Target, the Myxococcia adventurous gliding motility protein CglE (possibly one domain of it): MKYARLVIAAMPAAILGWGGTARAECPTTPDDAVCRPWSAMLLPTGFGTVYAPHGMDGTFYGGGLEAVLLAWSDNSNAFGPSQGRLRIDVAYLTSSVMDTGGMAMYRVGAQVAFERNASRAWGIPYFAADIGGLWSDATGRRWFVDGGVGLYLLHLRSAIVDVEVTGLLPFREPGKLGGFTSRLGLSFALW

Starting minibinder, 63 residues: MSKIEIIEEILREYIEVHKKNAEFNKKHGGKFFKALGSDDGKEYLKYIAEKFELFAEQLKSLA

Predicted complex (target, then binder):
């Protein structure tokens, strides 16, 4: 327990130290989409995730990988999102209830943000919307949509840390399988 | 081709897609959607569509 508290407390300091080193990038050109790490597209991207269905016992948790397929920035429309990314991800989750079995989850969708200050490196809200599927021995394959909000906790040239929460609505058995997801993601720039 | 060789090719092509995406964003200076309507944008979208189709074919061959 003592070491867990020390590790949790040290993680923000390590991330801030990494961010300080990465601040040598292009902070002063808001129209230069290449200088924003988010639009330069990152490899690899990984995340931890939780899925809490309303009508099933327990909670599913696990991890996944994400590939960003396309990124963009656009500051020409004052009302529209200033940046976005198209993503595909896959995750494997296990149940908190023994013997329930695991679940594969896969999504394709987008994150969009409205932050226009190119030098902002933290606390950038975004919206997410996806279509996807989940698969387990207990349910078979079920298609769903989800939508929600997230926050880029750190948004640096070399790395992004995000937290995201979505509402998940399957096309079949929404009372059982509808619920929430959350994730904590880490992306790196590998140019 | 071995499965490892297919995965390596996918990763190499994925990195190239990101480089082209960054170049397109840089060339058009934060006017991504307006640029998509230009001749340059149509050529870019054709490239992206061809690469995503290739990825789908390569991923199917790993099954």
């Amino acid at each position: 327990m003592k070491y867990a508290r020390l590790v949790i407390a040290a993680m923000p300091a390590a991330i801030l130290g990494w961010g300080g080193t990465a601040r040598a990038e292009c902070p002063t050109t808001p129209d230069d989409a290449v200088c924003r790490p988010w639009s330069a597209m990152l490899l690899p991207t990984g995340f931890g995730t939780v899925y809490a269905p309303h009508g099933m016992d327990g909670t599913f948790y696990g991890g996944g990988l994400e590939a960003v397929l396309l990124a963009w920035s656009d500051n020409s429309n004052a009302f529209g999102p200033s940046q976005g990314r198209l993503r595909i991800d896959v995750a494997y989750l296990t149940s908190s209830v023994m013997d329930t079995g695991g679940m594969a989850m896969y999504r394709v969708g987008a994150q969009v943000a409205f932050e226009r200050n190119a030098s902002r490196a933290w606390g950038i809200p975004y919206f997410a919307a996806d279509i996807g599927g989940l698969w387990s021995d207990a349910t078979g394959r079920r298609w769903f949509v989800d939508g929600g909000v997230g926050l880029y906790l750190l948004h640096l040239r070399s790395a992004i840390v995000d937290v995201e929460v979505t509402g998940l609505l399957p096309f079949r058995e929404p009372g059982k399988l509808g619920g929430f997801t959350s994730r904590l993601g880490l992306s790196f720039a590998l140019w | 081709m071995s499965k490892i060789e297919i995965i390596e090719e996918i990763l190499r092509e994925y990195i190239e897609v990101h480089k082209k995406n960054a170049e397109f964003n840089k060339k058009h200076g934060g006017k991504f959607f307006k640029a998509l309507g230009s001749d340059d944008g149509k050529e870019y979208l054709k490239y992206i569509a061809e690469k995503f189709e290739l990825f789908a074919e390569q991923l199917k061959s790993l099954a």

The site centers on a target strand, Ala67 to Asp74, with Met41 and Trp191 nearby. The binder meets it with three helices and a loop. All structures here, and all verdicts on binding, come from computation rather than experiment. Each mutant is compared with the parent sequence, the best binder so far.

Problem: What happens on changing asparagine 21 to tyrosine and glycine 30 to histidine?

Solution: Computed binding goes down sharply, and the mutant cannot be placed reliably. In the parent, Asn21 in helix 1 hydrogen-bonds to the backbone of target Ala71, while Gly30 in the loop pairs backbone to backbone with target Asn75. Either ring could crowd these close approaches.

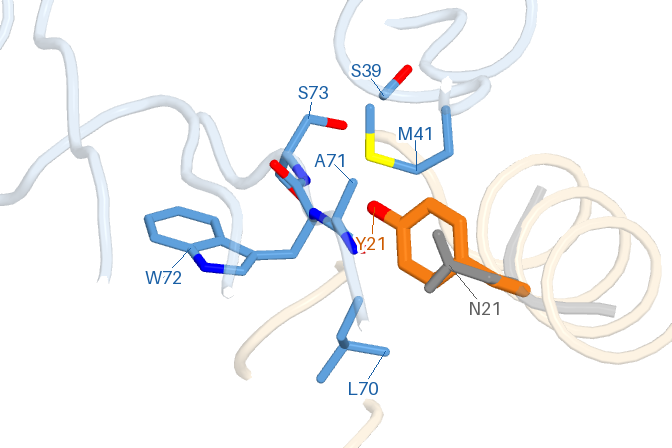
Asparagine 21 to tyrosine near target Leu70 and Ala71, with the old side chain gray, the new one orange and the target blue. In every panel, a dashed line is a polar contact in that particular model; only those that persist from model to model count as bonds in the text.

Problem: How does the binder respond to leucine 11 to valine, histidine 18 to glutamine and tyrosine 44 to phenylalanine?

Solution: This mutant is predicted to bind better and becomes the parent sequence. His18 lay against target Met41 and Val68, bonding to the Val68 backbone; in a shifted pose, Gln18 rests on target Trp191, and binder Asn25 gains packing on target Trp72. Phe44 in helix 3 keeps the contact with target Leu70, which suggests that this greasy partner needs no hydroxyl. Position 11 has no steady contact either way. No single mutation can be credited.

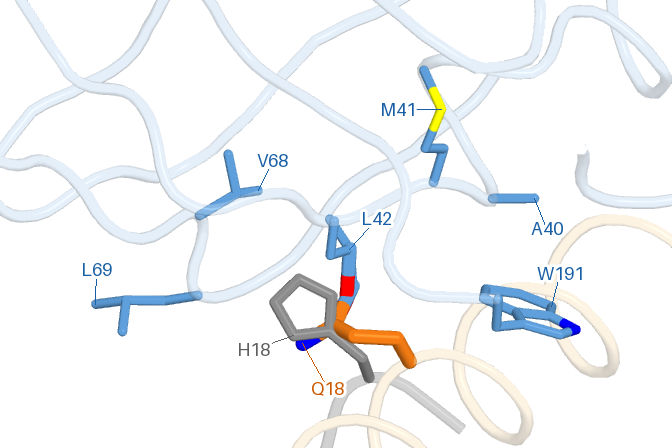
Histidine 18 to glutamine near target Met41, Val68 and Trp191.

Problem: What follows from glutamine 18 to tyrosine, glycine 30 to arginine and phenylalanine 33 to tyrosine?

Solution: The mutations are predicted to be very damaging, leaving no dependable pose. Phe33 in helix 2 packed on target Trp72 and Asp74, and Gln18 on target Trp191. Both positions grow, and the loop again loses Gly30, whose flexibility may be needed for backbone pairing.

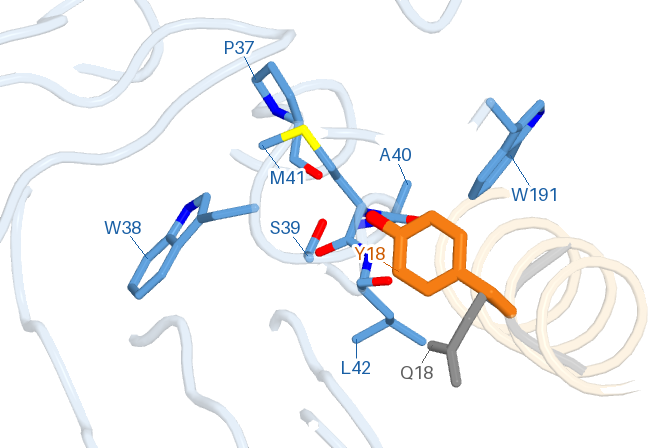
Glutamine 18 to tyrosine near target Met41 and Trp191.

Problem: What is the effect of tyrosine 14 to leucine with alanine 22 to isoleucine?

Solution: The pair is predicted to weaken binding greatly. Tyr14 in helix 1 touched target Leu42 and hydrogen-bonded to the Val68 backbone, whereas Leu14, shorter and without a hydroxyl, makes no lasting contact. Ile22 still meets target Trp191, but binder Asn25 loses its packing on target Trp72. The missing tyrosine is a plausible cause, though the bulkier Ile22 may contribute.

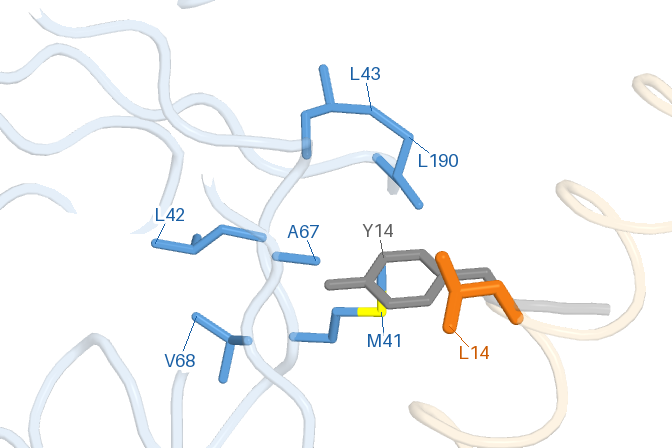
Tyrosine 14 to leucine near target Leu42 and Val68.

Problem: How do asparagine 21 to leucine, phenylalanine 32 to leucine and lysine 34 to arginine fare?

Solution: Computed binding falls steeply, and the pose becomes uncertain. Leucine resembles Asn21 in size, but its side chain cannot bond to target Ala71. It also lacks the flat face that Phe32, in helix 2, laid on target Leu70 and Trp72. Lys34 only grazed target Asp74.

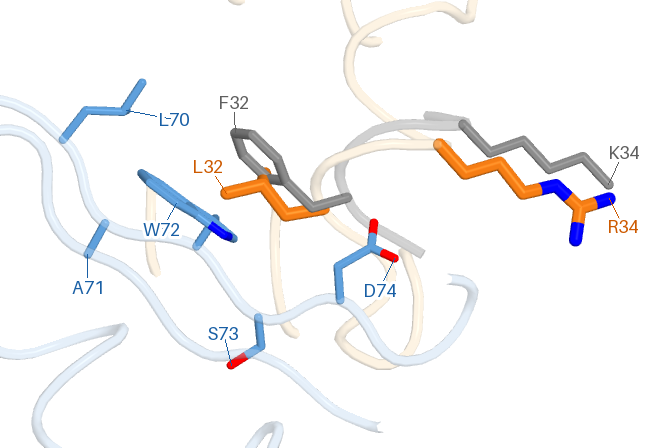
Phenylalanine 32 to leucine and lysine 34 to arginine near target Trp72 and Asp74.

Problem: What about tyrosine 14 to valine, glutamine 18 to glutamate and phenylalanine 32 to leucine?

Solution: The mutant is predicted to bind far worse, with no trustworthy placement. The rings that met target Leu42 and Trp72 both disappear, and position 18, which lay on target Trp191, acquires a charge that may be costly to bury.

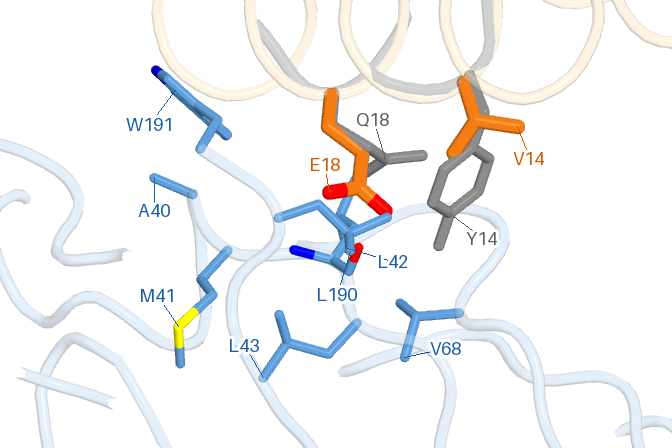
Glutamine 18 to glutamate and tyrosine 14 to valine near target Leu42, Val68 and Trp191.

Problem: What comes of tyrosine 14 to methionine, lysine 19 to arginine and asparagine 21 to glutamine?

Solution: Together they are predicted to be severely damaging, and no clear pose emerges. Arginine keeps the charge of Lys19, which lay on target Trp191. Glutamine keeps the amide of Asn21, but its extra length may misalign the bond to target Ala71. Methionine cannot reproduce the tyrosine's bond to target Val68.

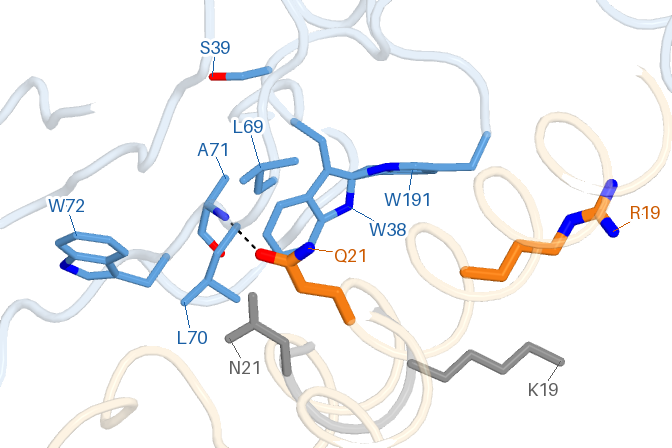
Asparagine 21 to glutamine and lysine 19 to arginine near target Ala71 and Trp191.

Problem: How does binding change with lysine 19 to glutamate, lysine 26 to leucine and phenylalanine 32 to glutamate?

Solution: Computed binding goes far down, without a settled pose. The helix 1 lysines leaned on target Trp191 and Val34, respectively. Glutamate at 32 would put an acid on a hydrophobic patch near target Asp74, probably a poor match.

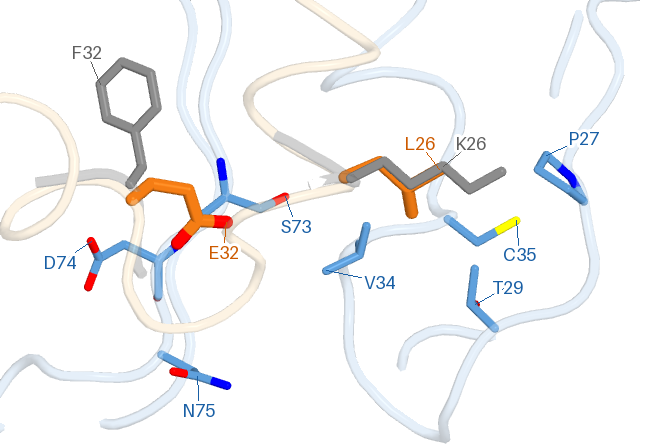
Phenylalanine 32 to glutamate and lysine 26 to leucine near target Val34 and Asp74.

Problem: What results from tyrosine 14 to isoleucine, lysine 26 to glutamine and glycine 29 to threonine?

Solution: The set is predicted to weaken binding drastically, and its position is unresolved. Isoleucine offers no hydroxyl to target Val68, and glutamine shortens the side chain that reached target Val34. Gly29 only brushed target Asn75, but branched threonine could strain the loop.

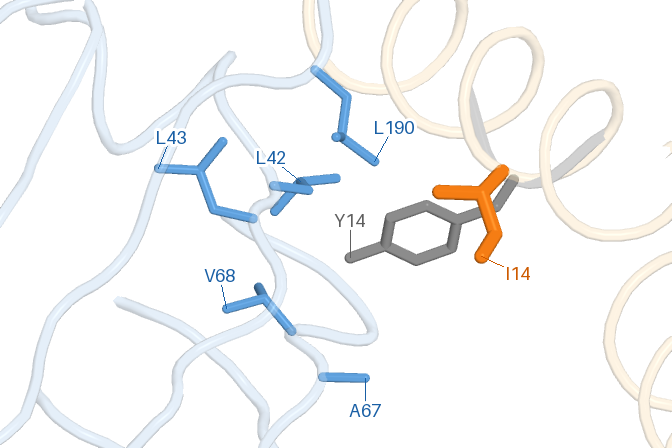
Tyrosine 14 to isoleucine near target Leu42 and Val68.

Problem: What do tyrosine 14 to methionine, asparagine 21 to phenylalanine and alanine 22 to leucine do?

Solution: This mutant is predicted to bind much worse, in a different pose. Met14 now lies on target Leu65, Glu66 and Ala67, Phe21 lies on target Leu69, Leu70 and Leu86, and position 22 leaves target Trp191. The new packing apparently cannot replace the hydrogen bonds to target Val68 and Ala71, which may fix the binder's alignment along the strand.

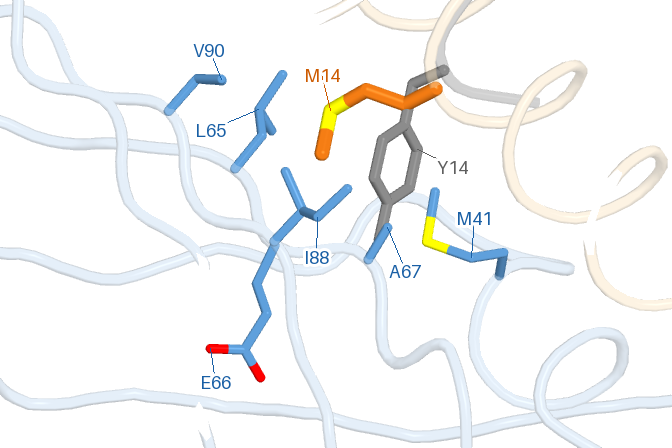
Tyrosine 14 to methionine near target Leu65, Glu66 and Ala67.

Problem: Where do alanine 22 to isoleucine, lysine 26 to isoleucine and glycine 30 to asparagine lead?

Solution: Computed binding drops heavily, and no pose is convincing. Branched side chains replace those that met target Trp191 and Val34. Even asparagine, often at home in turns, may disturb the pairing Gly30 made with target Asn75.

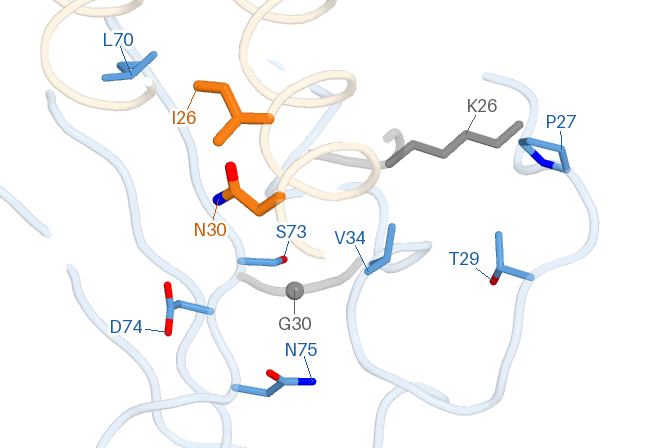
Glycine 30 to asparagine and lysine 26 to isoleucine near target Val34 and Asn75.

Problem: How about lysine 19 to glutamine, alanine 22 to proline and phenylalanine 32 to alanine?

Solution: The combination is predicted to be highly damaging and cannot be positioned with confidence. Proline may kink helix 1 where Lys19 and Ala22 met target Trp191, and alanine is too small to cover target Leu70 and Trp72.

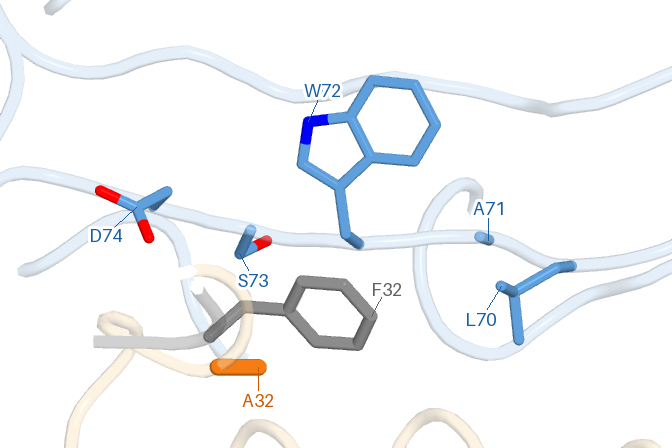
Phenylalanine 32 to alanine near target Leu70 and Trp72.

Problem: What happens with lysine 19 to glutamate, phenylalanine 32 to alanine and phenylalanine 52 to methionine?

Solution: Again the mutant is predicted to bind far worse, with no reliable pose. Besides reversing a charge beside target Trp191, it removes both the ring on target Trp72 and the helix 3 ring on target Leu69, probably giving up much hydrophobic packing.

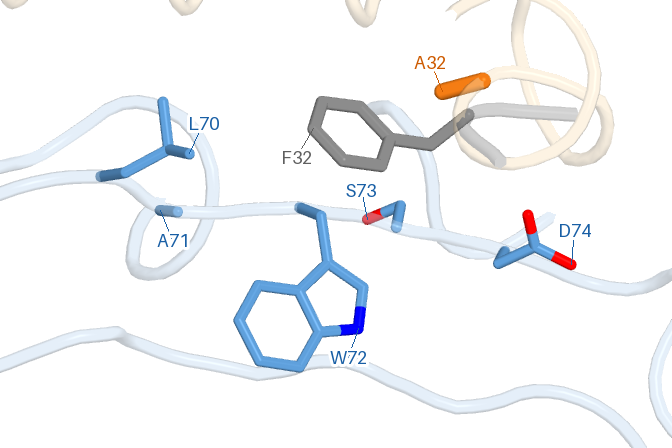
Phenylalanine 32 to alanine near target Trp72 and Asp74.

Problem: What is the outcome of tyrosine 14 to valine, asparagine 21 to tryptophan and phenylalanine 33 to tryptophan?

Solution: Computed binding plunges, leaving the placement in doubt. The side chains that bonded to target Val68 and Ala71 are both gone, and tryptophan may be too large where Phe33 fitted against target Trp72 and Asp74.

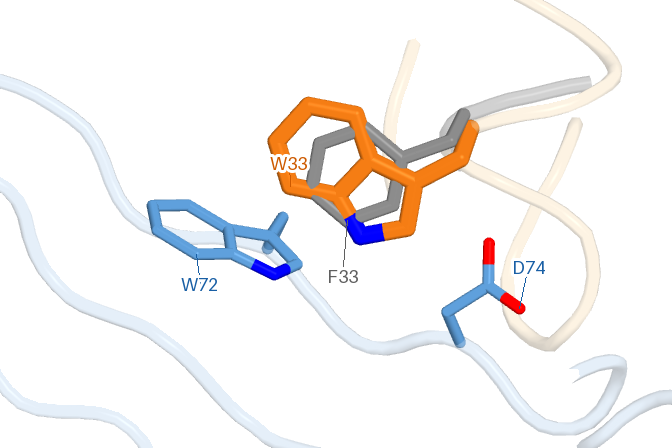
Phenylalanine 33 to tryptophan near target Trp72 and Asp74.

Problem: How does the binder take isoleucine 6 to threonine and phenylalanine 52 to tyrosine?

Solution: The pair is predicted to strengthen binding, and both mutations enter the parent sequence. Tyr52 keeps the packing on target Leu69 and adds a hydrogen bond to its backbone. Position 6 has no steady contact before or after, so the hydroxyl of Tyr52 is the likelier explanation, though it is not tested alone.

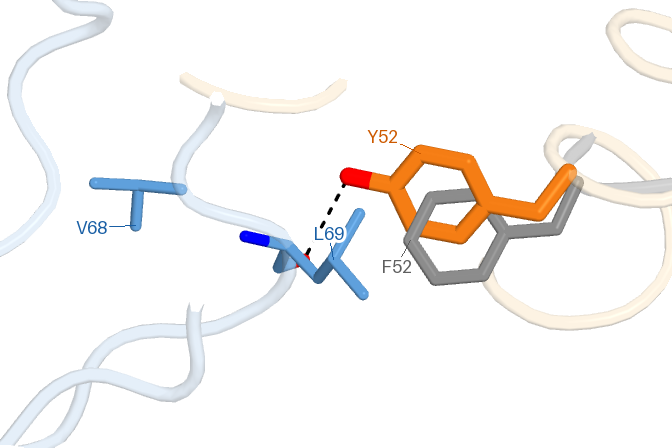
Phenylalanine 52 to tyrosine near target Val68 and Leu69.

Problem: What follows from phenylalanine 32 to leucine and lysine 34 to glutamate?

Solution: The mutations are predicted to weaken binding substantially, and the pose is unclear. Leucine may cover target Leu70 and Trp72 less well than the ring did, and glutamate could repel target Asp74, which Lys34 lightly touched.

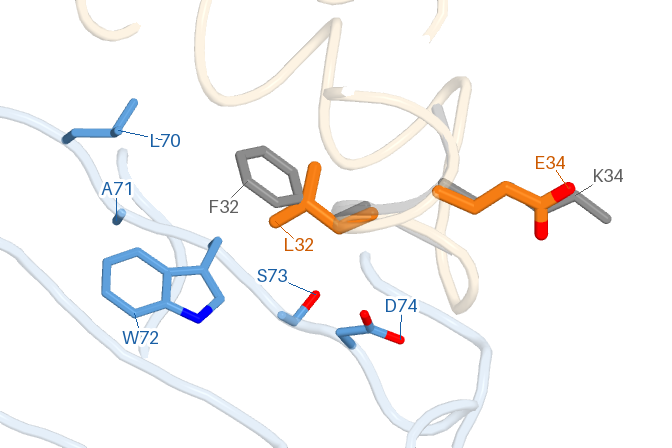
Phenylalanine 32 to leucine and lysine 34 to glutamate near target Trp72 and Asp74.

Problem: What is the effect of isoleucine 4 to glutamate, glutamate 16 to leucine and glutamate 53 to serine?

Solution: Computed binding goes up, and all three mutations are kept. These positions, in helices 1 and 3, have no steady target contact before or after, so the cause is unclear. The pose shifts: binder Asn21, Ala22 and Asn25 gain packing on target Leu70, Ala40 and Ser39, respectively, while binder Ile15, Lys19 and Asn21 leave target Leu190, Trp191 and Ser39.

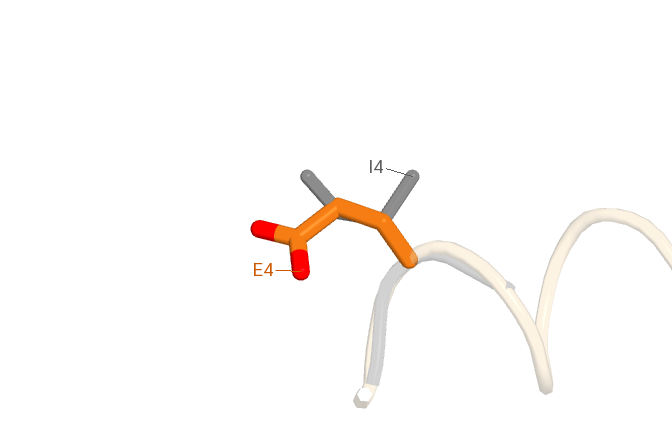
Isoleucine 4 to glutamate, with no target residue close enough to draw.

That mutant is the best overall, predicted to bind far better than the start: MSKEETIEEIVREYILVQKKNAEFNKKHGGKFFKALGSDDGKEFLKYIAEKYSLFAEQLKSLA

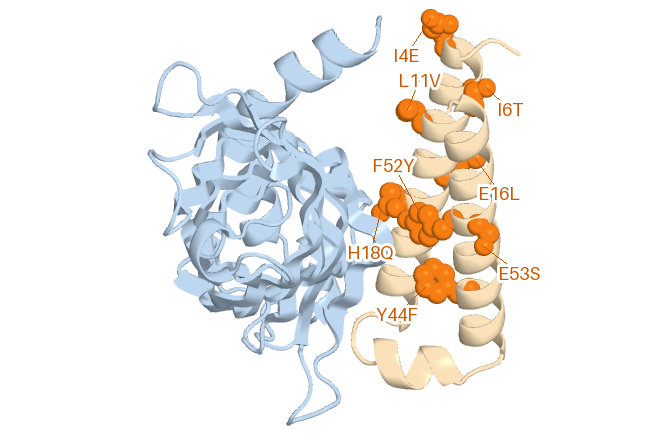
The final complex, with the target pale blue, the binder pale orange and side chains that differ from the start as orange spheres.

The predictions favor a binder that hydrogen-bonds along the target strand's backbone. In the final model, binder Tyr14 and Gln18 bond to target Val68, Tyr52 to Leu69, Asn21 to Ala71, and Asn25 to Ala71 and Ser73. This suggests tyrosines at 14 and 52 and amides at 18, 21 and 25. Glycines at 29 and 30 pair backbone to backbone with target Asp74 to Ser76.

Packing is supplied by binder Phe32 and Phe33 on target Trp72 and Asp74, Phe44 on target Leu70, and a small Ala22 against target Ala40 and Met41. The predictions argue against aliphatic residues at 14, larger residues at 21 or 22, replacing the loop glycines, and losing the ring at 32. These mutations always come in combination, so the individual cost of each remains an inference.